# Shaping a minibinder against glutathione peroxidase

The target is glutathione peroxidase, a member of an enzyme family that reduces peroxides. The binding site is made of loops, which present aromatic rings, leucines and glycines alongside polar and charged groups.

Target sequence: MTEFYDLAPLDSKCNPFPFQQFKGKVVLIVNVASRCGFTPQYAELEALYKKYNDKGLVVLGFPCNQFGGQEPGSAEDIAKFCSMNYGITFPILQKIDVNGRNENPVYKFLKSRKAGLLGFRGIKWNFEKFLIDSEGTVLARYPSLTKPMSIEPTIENLLNL

Starting binder, 83 residues: QSPFRLSPEQIEAIRKEIKERLEELAKAGLKSEDAKEADELIELMAKSIEKLLENPDQHENALQLFKDFEEWVDEVLEAIRRQ

Computed backbone of the complex, before any changes:
């Protein structure tokens, strides 16, 4: 199915952010938290974005407060932290729930297409990554401990580089 | 409205349960790379819970993360037994 391009979450200003704009692009989606011990992964995500955005890579960050309350701020505060501390230029979207009754439809879709560690579908921590190919297929899911730069060879293959 | 706070007895019970569950995982024999990675994440969750417990303003977050920790440990142990 090509339901990926039917998704339209909100950006940090609560405007629709339709994924149909990403037809033909490789998309890396990450749930993030500014107070997590994994915040150094932001630098690697930015490095991937800077290196490959003009070649067809999109990187999207969804702030999420569900794992230890590590993302309590407003969307504006989160964007300022990311910009000031890591120079983040890829889109940081609206803060969402990734699990539970109020989970965002993007994560309901992503979890339905790829299981995580040991076959469980729930998001287990900050900085899980989903990689979507240029046809809208969820190709891979990476657990929190996977460093973003380790995904680079797969991104290059998908981009025919 | 009133700040949620864990009693010292509740904090100690959480710490004891975390220790026992981590020991149980260590004894289970983590054979796959998937199980080893899940265990590493569980240890990170345990460290995060300890830090949250040290700050009374974070006790509600500590308790929620502890519930997530217990569920994840149960899921991992079940997956190991099925293999």
């Amino acid at each position: 199915m090509t339901e990926f391009y039917d998704l339209a979450p909100l950006d940090s200003k609560c405007n629709p952010f339709p994924f149909q704009q990403f037809k033909g692009k490789v998309v890396l989606i990450v749930n993030v938290a500014s107070r997590c011990g994994f915040t150094p992964q932001y630098a690697e995500l930015e490095a991937l974005y800077k290196k490959y955005n003009d070649k067809g890579l999109v990187v999207l960050g969804f702030p999420c407060n569900q794992f230890g309350g590590q993302e309590p701020g407003s969307a504006e505060d989160i964007a300022k932290f990311c910009s000031m501390n890591y120079g983040i230029t890829f889109p940081i979207l609206q803060k969402i729930d990734v699990n539970g009754r109020n989970e965002n439809p993007v994560y309901k879709f992503l979890k339905s297409r790829k299981a995580g560690l040991l076959g469980f579908r729930g998001i287990k921590w900050n900085f899980e990554k989903f990689l979507i190919d240029s046809e809208g297929t969820v190709l891979a899911r990476y657990p929190s401990l996977t460093k973003p730069m380790s995904i680079e060879p797969t991104i290059e293959n998908l981009l025919n580089l | 409205q009133s700040p949620f706070r864990l009693s010292p007895e509740q904090i100690e019970a959480i710490r004891k349960e975390i220790k026992e569950r981590l020991e149980e995982l260590a004894k289970a024999g983590l054979k796959s790379e998937d199980a080893k990675e899940a265990d590493e994440l569980i240890e990170l969750m345990a460290k995060s819970i300890e830090k949250l417990l040290e700050n009374p303003d974070q006790h509600e977050n500590a308790l929620q993360l502890f519930k997530d920790f217990e569920e994840w440990v149960d899921e991992v142990l079940e997956a190991i037994r099925r293999q």

The binder meets these loops with its second and third helices. Every effect on binding described here comes from calculation rather than experiment, as does every structure. Each variant is built on the best design so far, called the baseline, and compared with it. All substitutions are in the binder.

## S32→P + E75→K

What happens with proline in a loop and a reversed charge on helix 3?

Result: Predicted affinity decreases sharply. S32 only grazes target L118, whereas E75 lies against target F120 and forms a salt bridge with target K124. The variant cannot be placed reliably. Repulsion between the lysines is plausible, though proline may contribute.

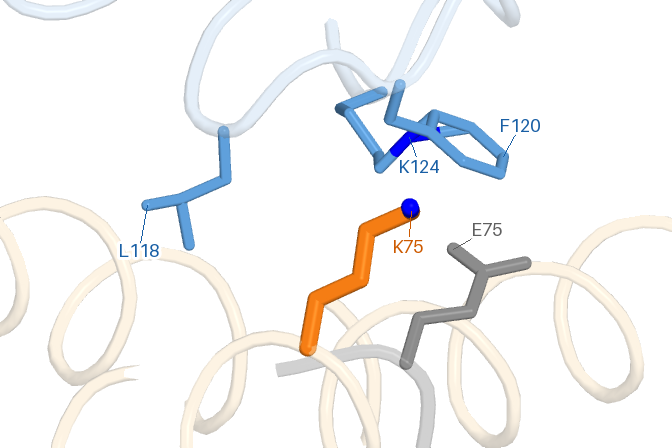
E75→K, with the old side chain gray, the new one orange, and target L118, F120 and K124 blue. Here and below, any dashes link polar atoms that lie close in one sampled model; a bond that most other predictions lack is treated as absent in the text.

## E75→I + Q83→I

Suppose both position 75 and the chain's final residue become isoleucine?

Result: This variant is a far poorer predicted binder, with no dependable model of the complex. Q83 hardly reaches target L118, so suspicion falls on I75, which cannot pair with target K124.

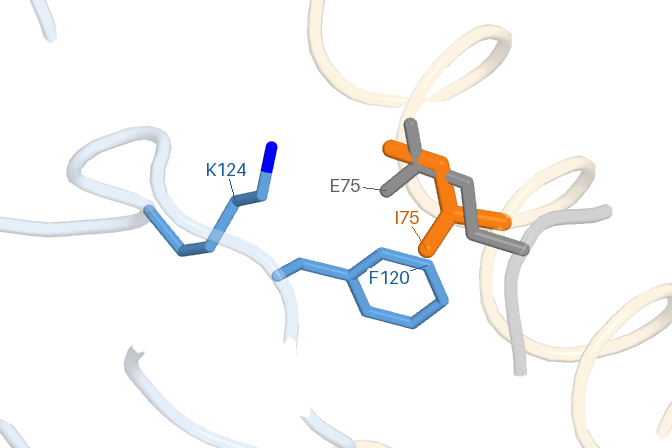
E75→I beside target F120 and K124.

## E37→F

How does an aromatic ring fare in place of this helix 2 glutamate?

Result: It comes out behind in the prediction. E37 rests against target L117 and P143. The ring may be too bulky there, but its placement is too uncertain to tell.

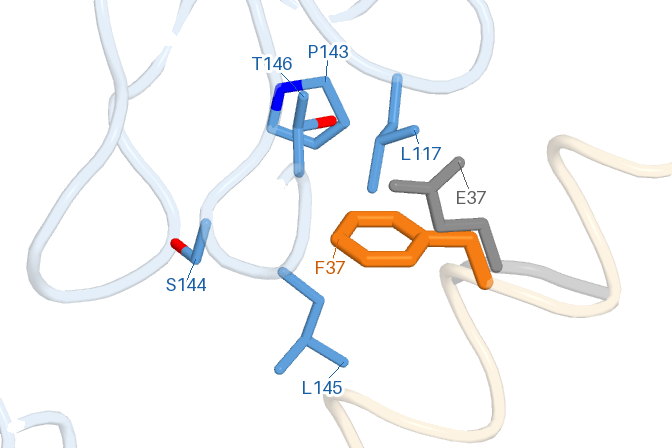
E37→F near target L117, P143 and L145.

## M45→I + D68→Q

What follows from a branched side chain on helix 2 and a neutral amide on helix 3?

Result: Predicted affinity increases, and both substitutions enter the baseline. I45 keeps methionine's contact with target W125. Where D68 only brushes target Q66, the longer Q68 donates a hydrogen bond to its backbone. That bond could explain the gain, although neither substitution is tested alone.

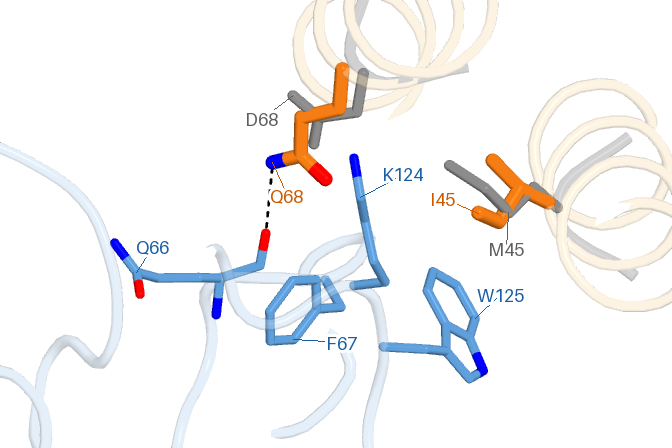
M45→I + D68→Q with target Q66, F67, K124 and W125.

## N61→Q + E75→K

What if lysine at 75 is paired with a longer amide on the same helix?

Result: The pair falls far behind in the prediction. In the baseline, N61 touches target G68; the variant has no trustworthy bound arrangement. Both variants containing K75 suffer, which points toward the charge reversal beside target K124.

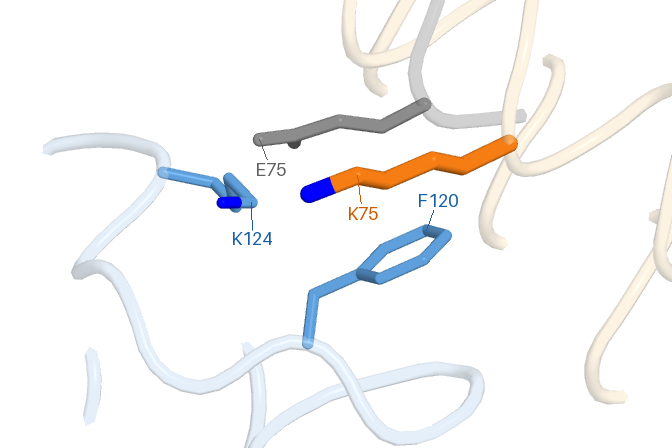
E75→K with target F120 and K124.

## L65→V + V76→I

How does helix 3 respond to one carbon fewer at 65 and one more at 76?

Result: Predicted affinity drops steeply. L65 touches target G68 and W125, but V65 reaches only W125, and binder L44 loses its own contact with that ring. I76 still meets target L118, so looser packing around the shorter V65 is a reasonable guess.

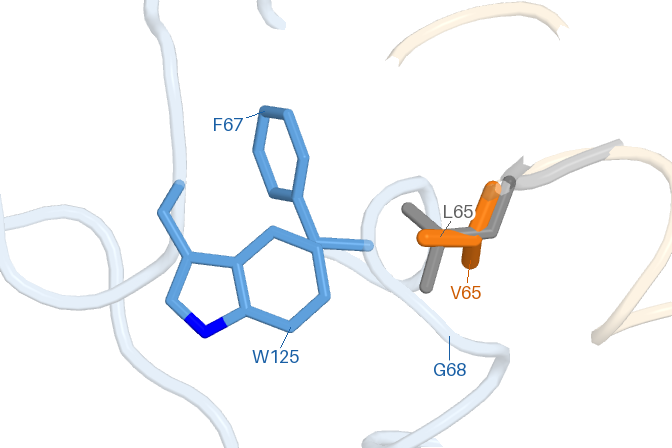
L65→V near target F67, G68 and W125.

## L30→F

Does exchanging a loop leucine for phenylalanine matter?

Result: Predicted affinity is essentially unchanged, and the baseline keeps L30. Neither side chain makes lasting contact with the target, which probably explains the indifference.

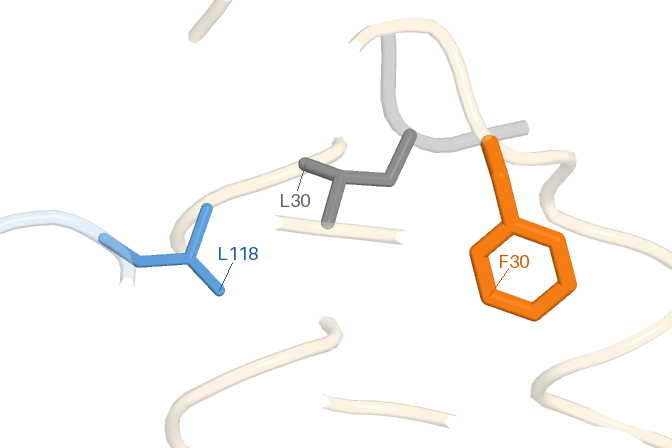
L30→F with target L118.

## W72→F

What does a smaller aromatic side chain do on helix 3?

Result: It gives a better predicted binder and becomes the baseline. In the preceding baseline, W72 lies against target K124. F72 contacts both K124 and target F120, and binder V76 now reaches F120 too. The smaller ring seems to let these neighbours settle together.

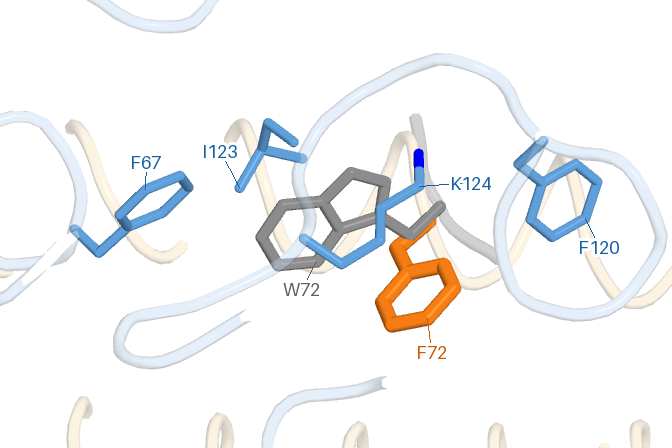
W72→F among target F67, F120, I123 and K124.

## F72→D

And if that same position carries a short, acidic side chain?

Result: Predicted affinity decreases greatly, and no reliable complex emerges. Aspartate might in principle attract target K124, but it apparently cannot replace the ring's broad contact with that lysine and target F120.

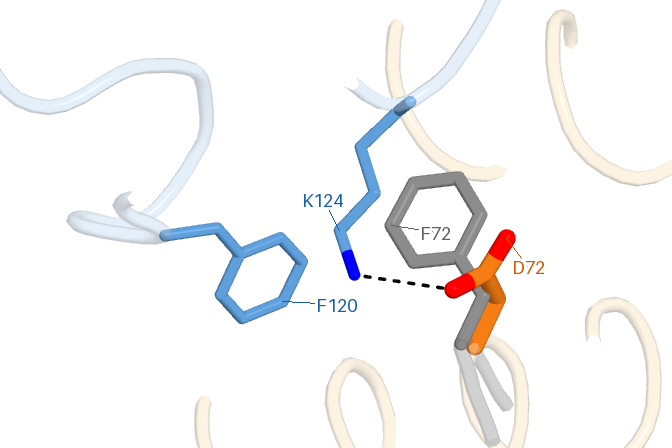
F72→D beside target F120 and K124.

## A35→K + E37→Q

What comes of making helix 2 more positive?

Result: The prediction is about level, so neither substitution is kept. Position 35 only skims target L118 either way. Q37 retains target L117 but gives up P143 and L145, while binder A79 loses target L118. The contacts do not explain why these losses cost so little.

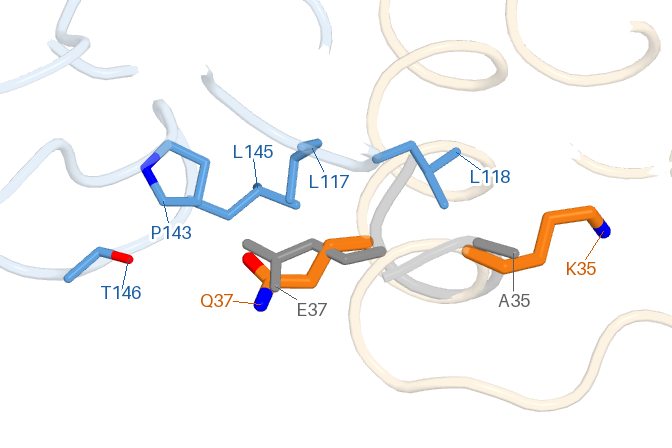
A35→K + E37→Q near target L117, L118, P143 and L145.

## D34→V + V76→F

How about more hydrophobic surface on both helices 2 and 3?

Result: The variant is a much poorer predicted binder. D34 contacts target L117 and L118 and hydrogen-bonds to the L118 backbone; valine keeps only the L118 packing. F76 also retains L118 but loses valine's contact with target F120. Either substitution could be responsible.

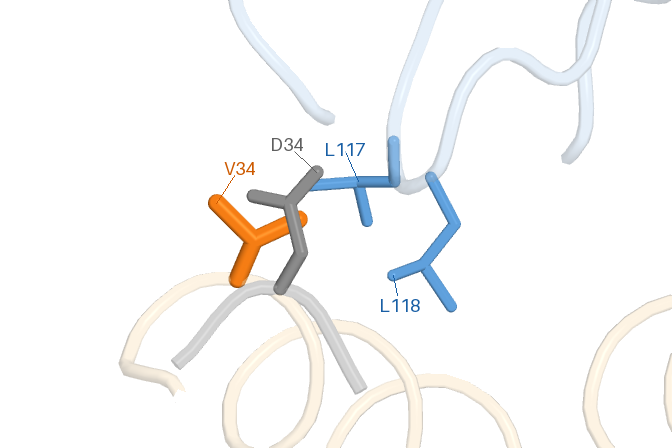
D34→V beside target L117 and L118.

## A35→V + F72→L

What happens with valine on helix 2 and leucine replacing the helix 3 ring?

Result: This pair comes out far behind in the prediction. Position 35 remains at the fringe of target L118, and L72 still meets target F120 and K124. However, binder D34 loses its hydrogen bond, and binder V76 and A79 both lose F120. The ring may help seat its neighbours, though an effect of V35 cannot be excluded.

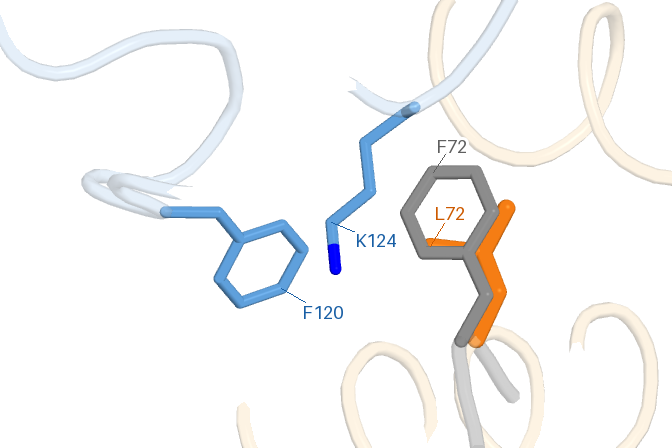
F72→L with target F120 and K124.

## I45→Y + Q58→E

Where do a tyrosine on helix 2 and an acidic loop residue leave us?

Result: Predicted binding stays about the same, and the baseline stands. Y45 keeps target W125, and adds packing against target K124 and a hydrogen bond to its backbone. Binder L41 gains K124, and binder L65 gains target F67. Position 58 trades a glancing contact with target G68 for one with target R35. Extra contacts need not raise predicted affinity.

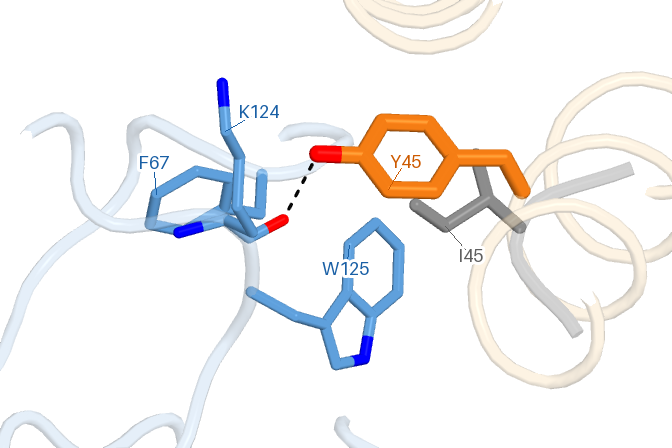
I45→Y near target F67, K124 and W125.

## E75→I

What does isoleucine do at this helix 3 position on its own?

Result: Predicted affinity falls a long way. I75 still touches target F120, but the salt bridge to target K124 is gone. Binder F72 and V76 lose F120, and binder L52 loses target G68. The charge pair appears to anchor the wider interface, consistent with every earlier replacement of E75.

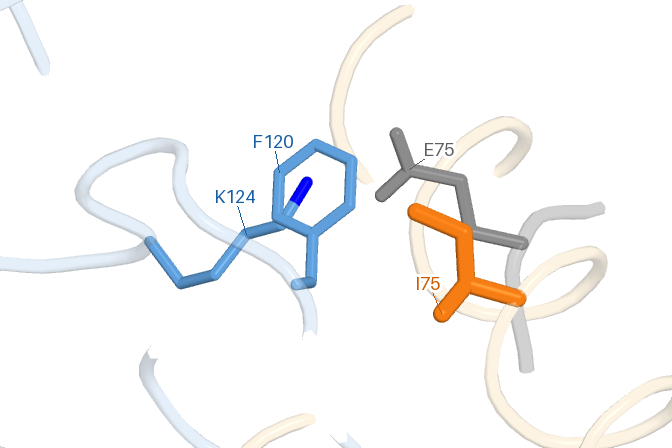
E75→I next to target F120 and K124.

## E37→I + S48→E

Suppose helix 2 gives up one glutamate and acquires another further along?

Result: The variant comes out ahead in the prediction and becomes the baseline. I37 keeps target L117 and P143, suitably nonpolar partners, while losing L145. E48 preserves serine's contact with target W125 and extends to hydrogen-bond with target Q70. Either substitution, or both, may supply the gain.

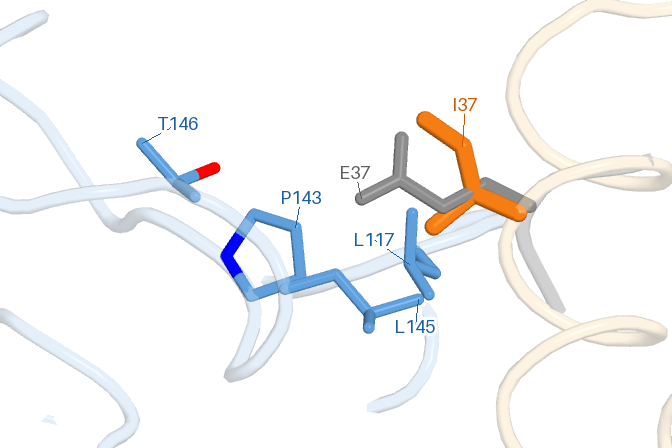
E37→I among target L117, P143, L145 and T146.

## F72→Y

Does adding a hydroxyl to the helix 3 ring change anything?

Result: Predicted affinity holds steady, and F72 stays. Tyrosine meets target F120 and K124 as phenylalanine does, suggesting that the shared ring is what counts.

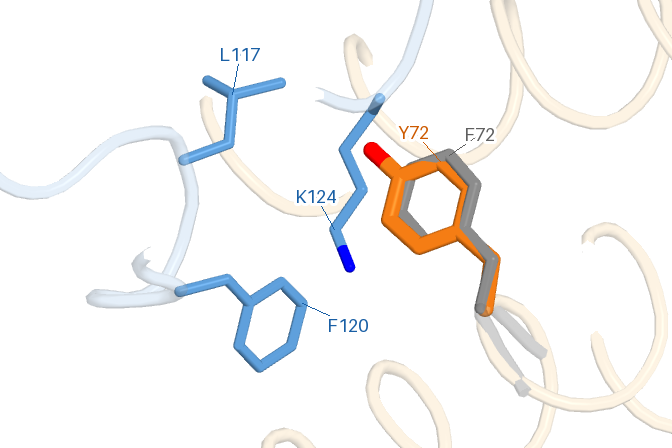
F72→Y near target L117, F120 and K124.

## L65→F

How does phenylalanine compare with leucine at this point on helix 3?

Result: It makes a far poorer predicted binder. F65 keeps target G68 and W125 and adds target F67, but binder L44 and E48 lose W125, and binder N61 loses G68. The larger ring probably wins its contact by displacing its neighbours.

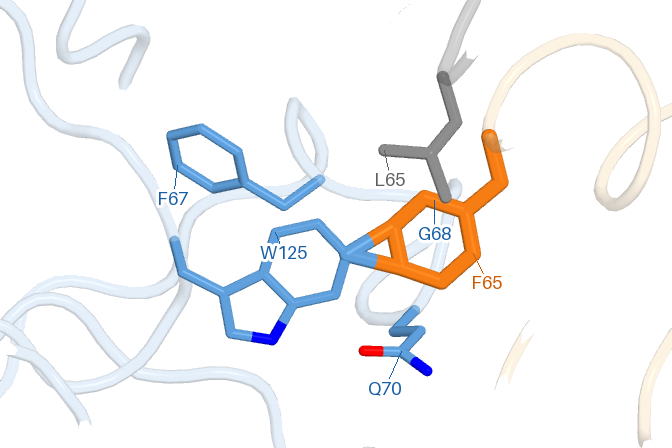
L65→F among target F67, G68, Q70 and W125.

## What does this target want from a binder?

The best design carries E37→I + M45→I + S48→E + D68→Q + W72→F. It is a far better predicted binder than the start, and its interface is modelled with confidence.

Final sequence: QSPFRLSPEQIEAIRKEIKERLEELAKAGLKSEDAKIADELIELIAKEIEKLLENPDQHENALQLFKQFEEFVDEVLEAIRRQ

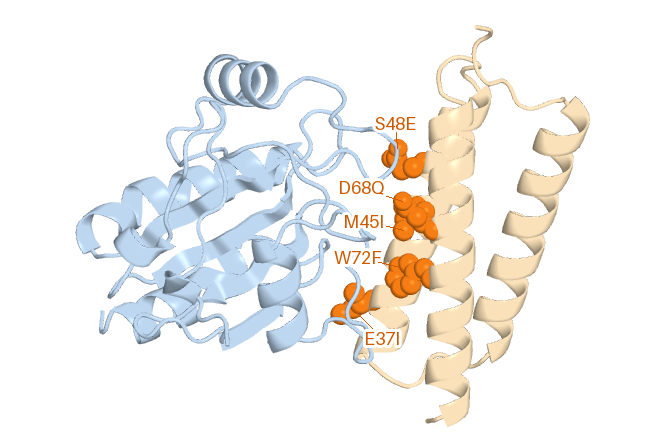
The final complex, with the target pale blue, the binder pale orange, and side chains that differ from the start as orange spheres.

Around target F120 and K124, the predictions favor glutamate at binder position 75 and a single aromatic ring, phenylalanine or tyrosine, at 72. Beside target L118, they favor keeping binder D34 with its hydrogen bond, and the compact V76 and A79.

Around target W125, they favor an aliphatic cluster of binder L41, L44, I45 and L65, although tyrosine appears tolerated at 45. Longer polar side chains, binder E48 and Q68, reach target Q70 and the Q66 backbone, while binder I37 covers target L117 and P143. The support for these three, and for I45, comes only from paired substitutions.

The predictions argue against removing the negative charge at 75, abandoning the ring at 72, resizing L65, or placing phenylalanine at 37. They also give reason to look beyond each substituted residue, since a side chain can keep or gain contacts while its neighbours lose theirs.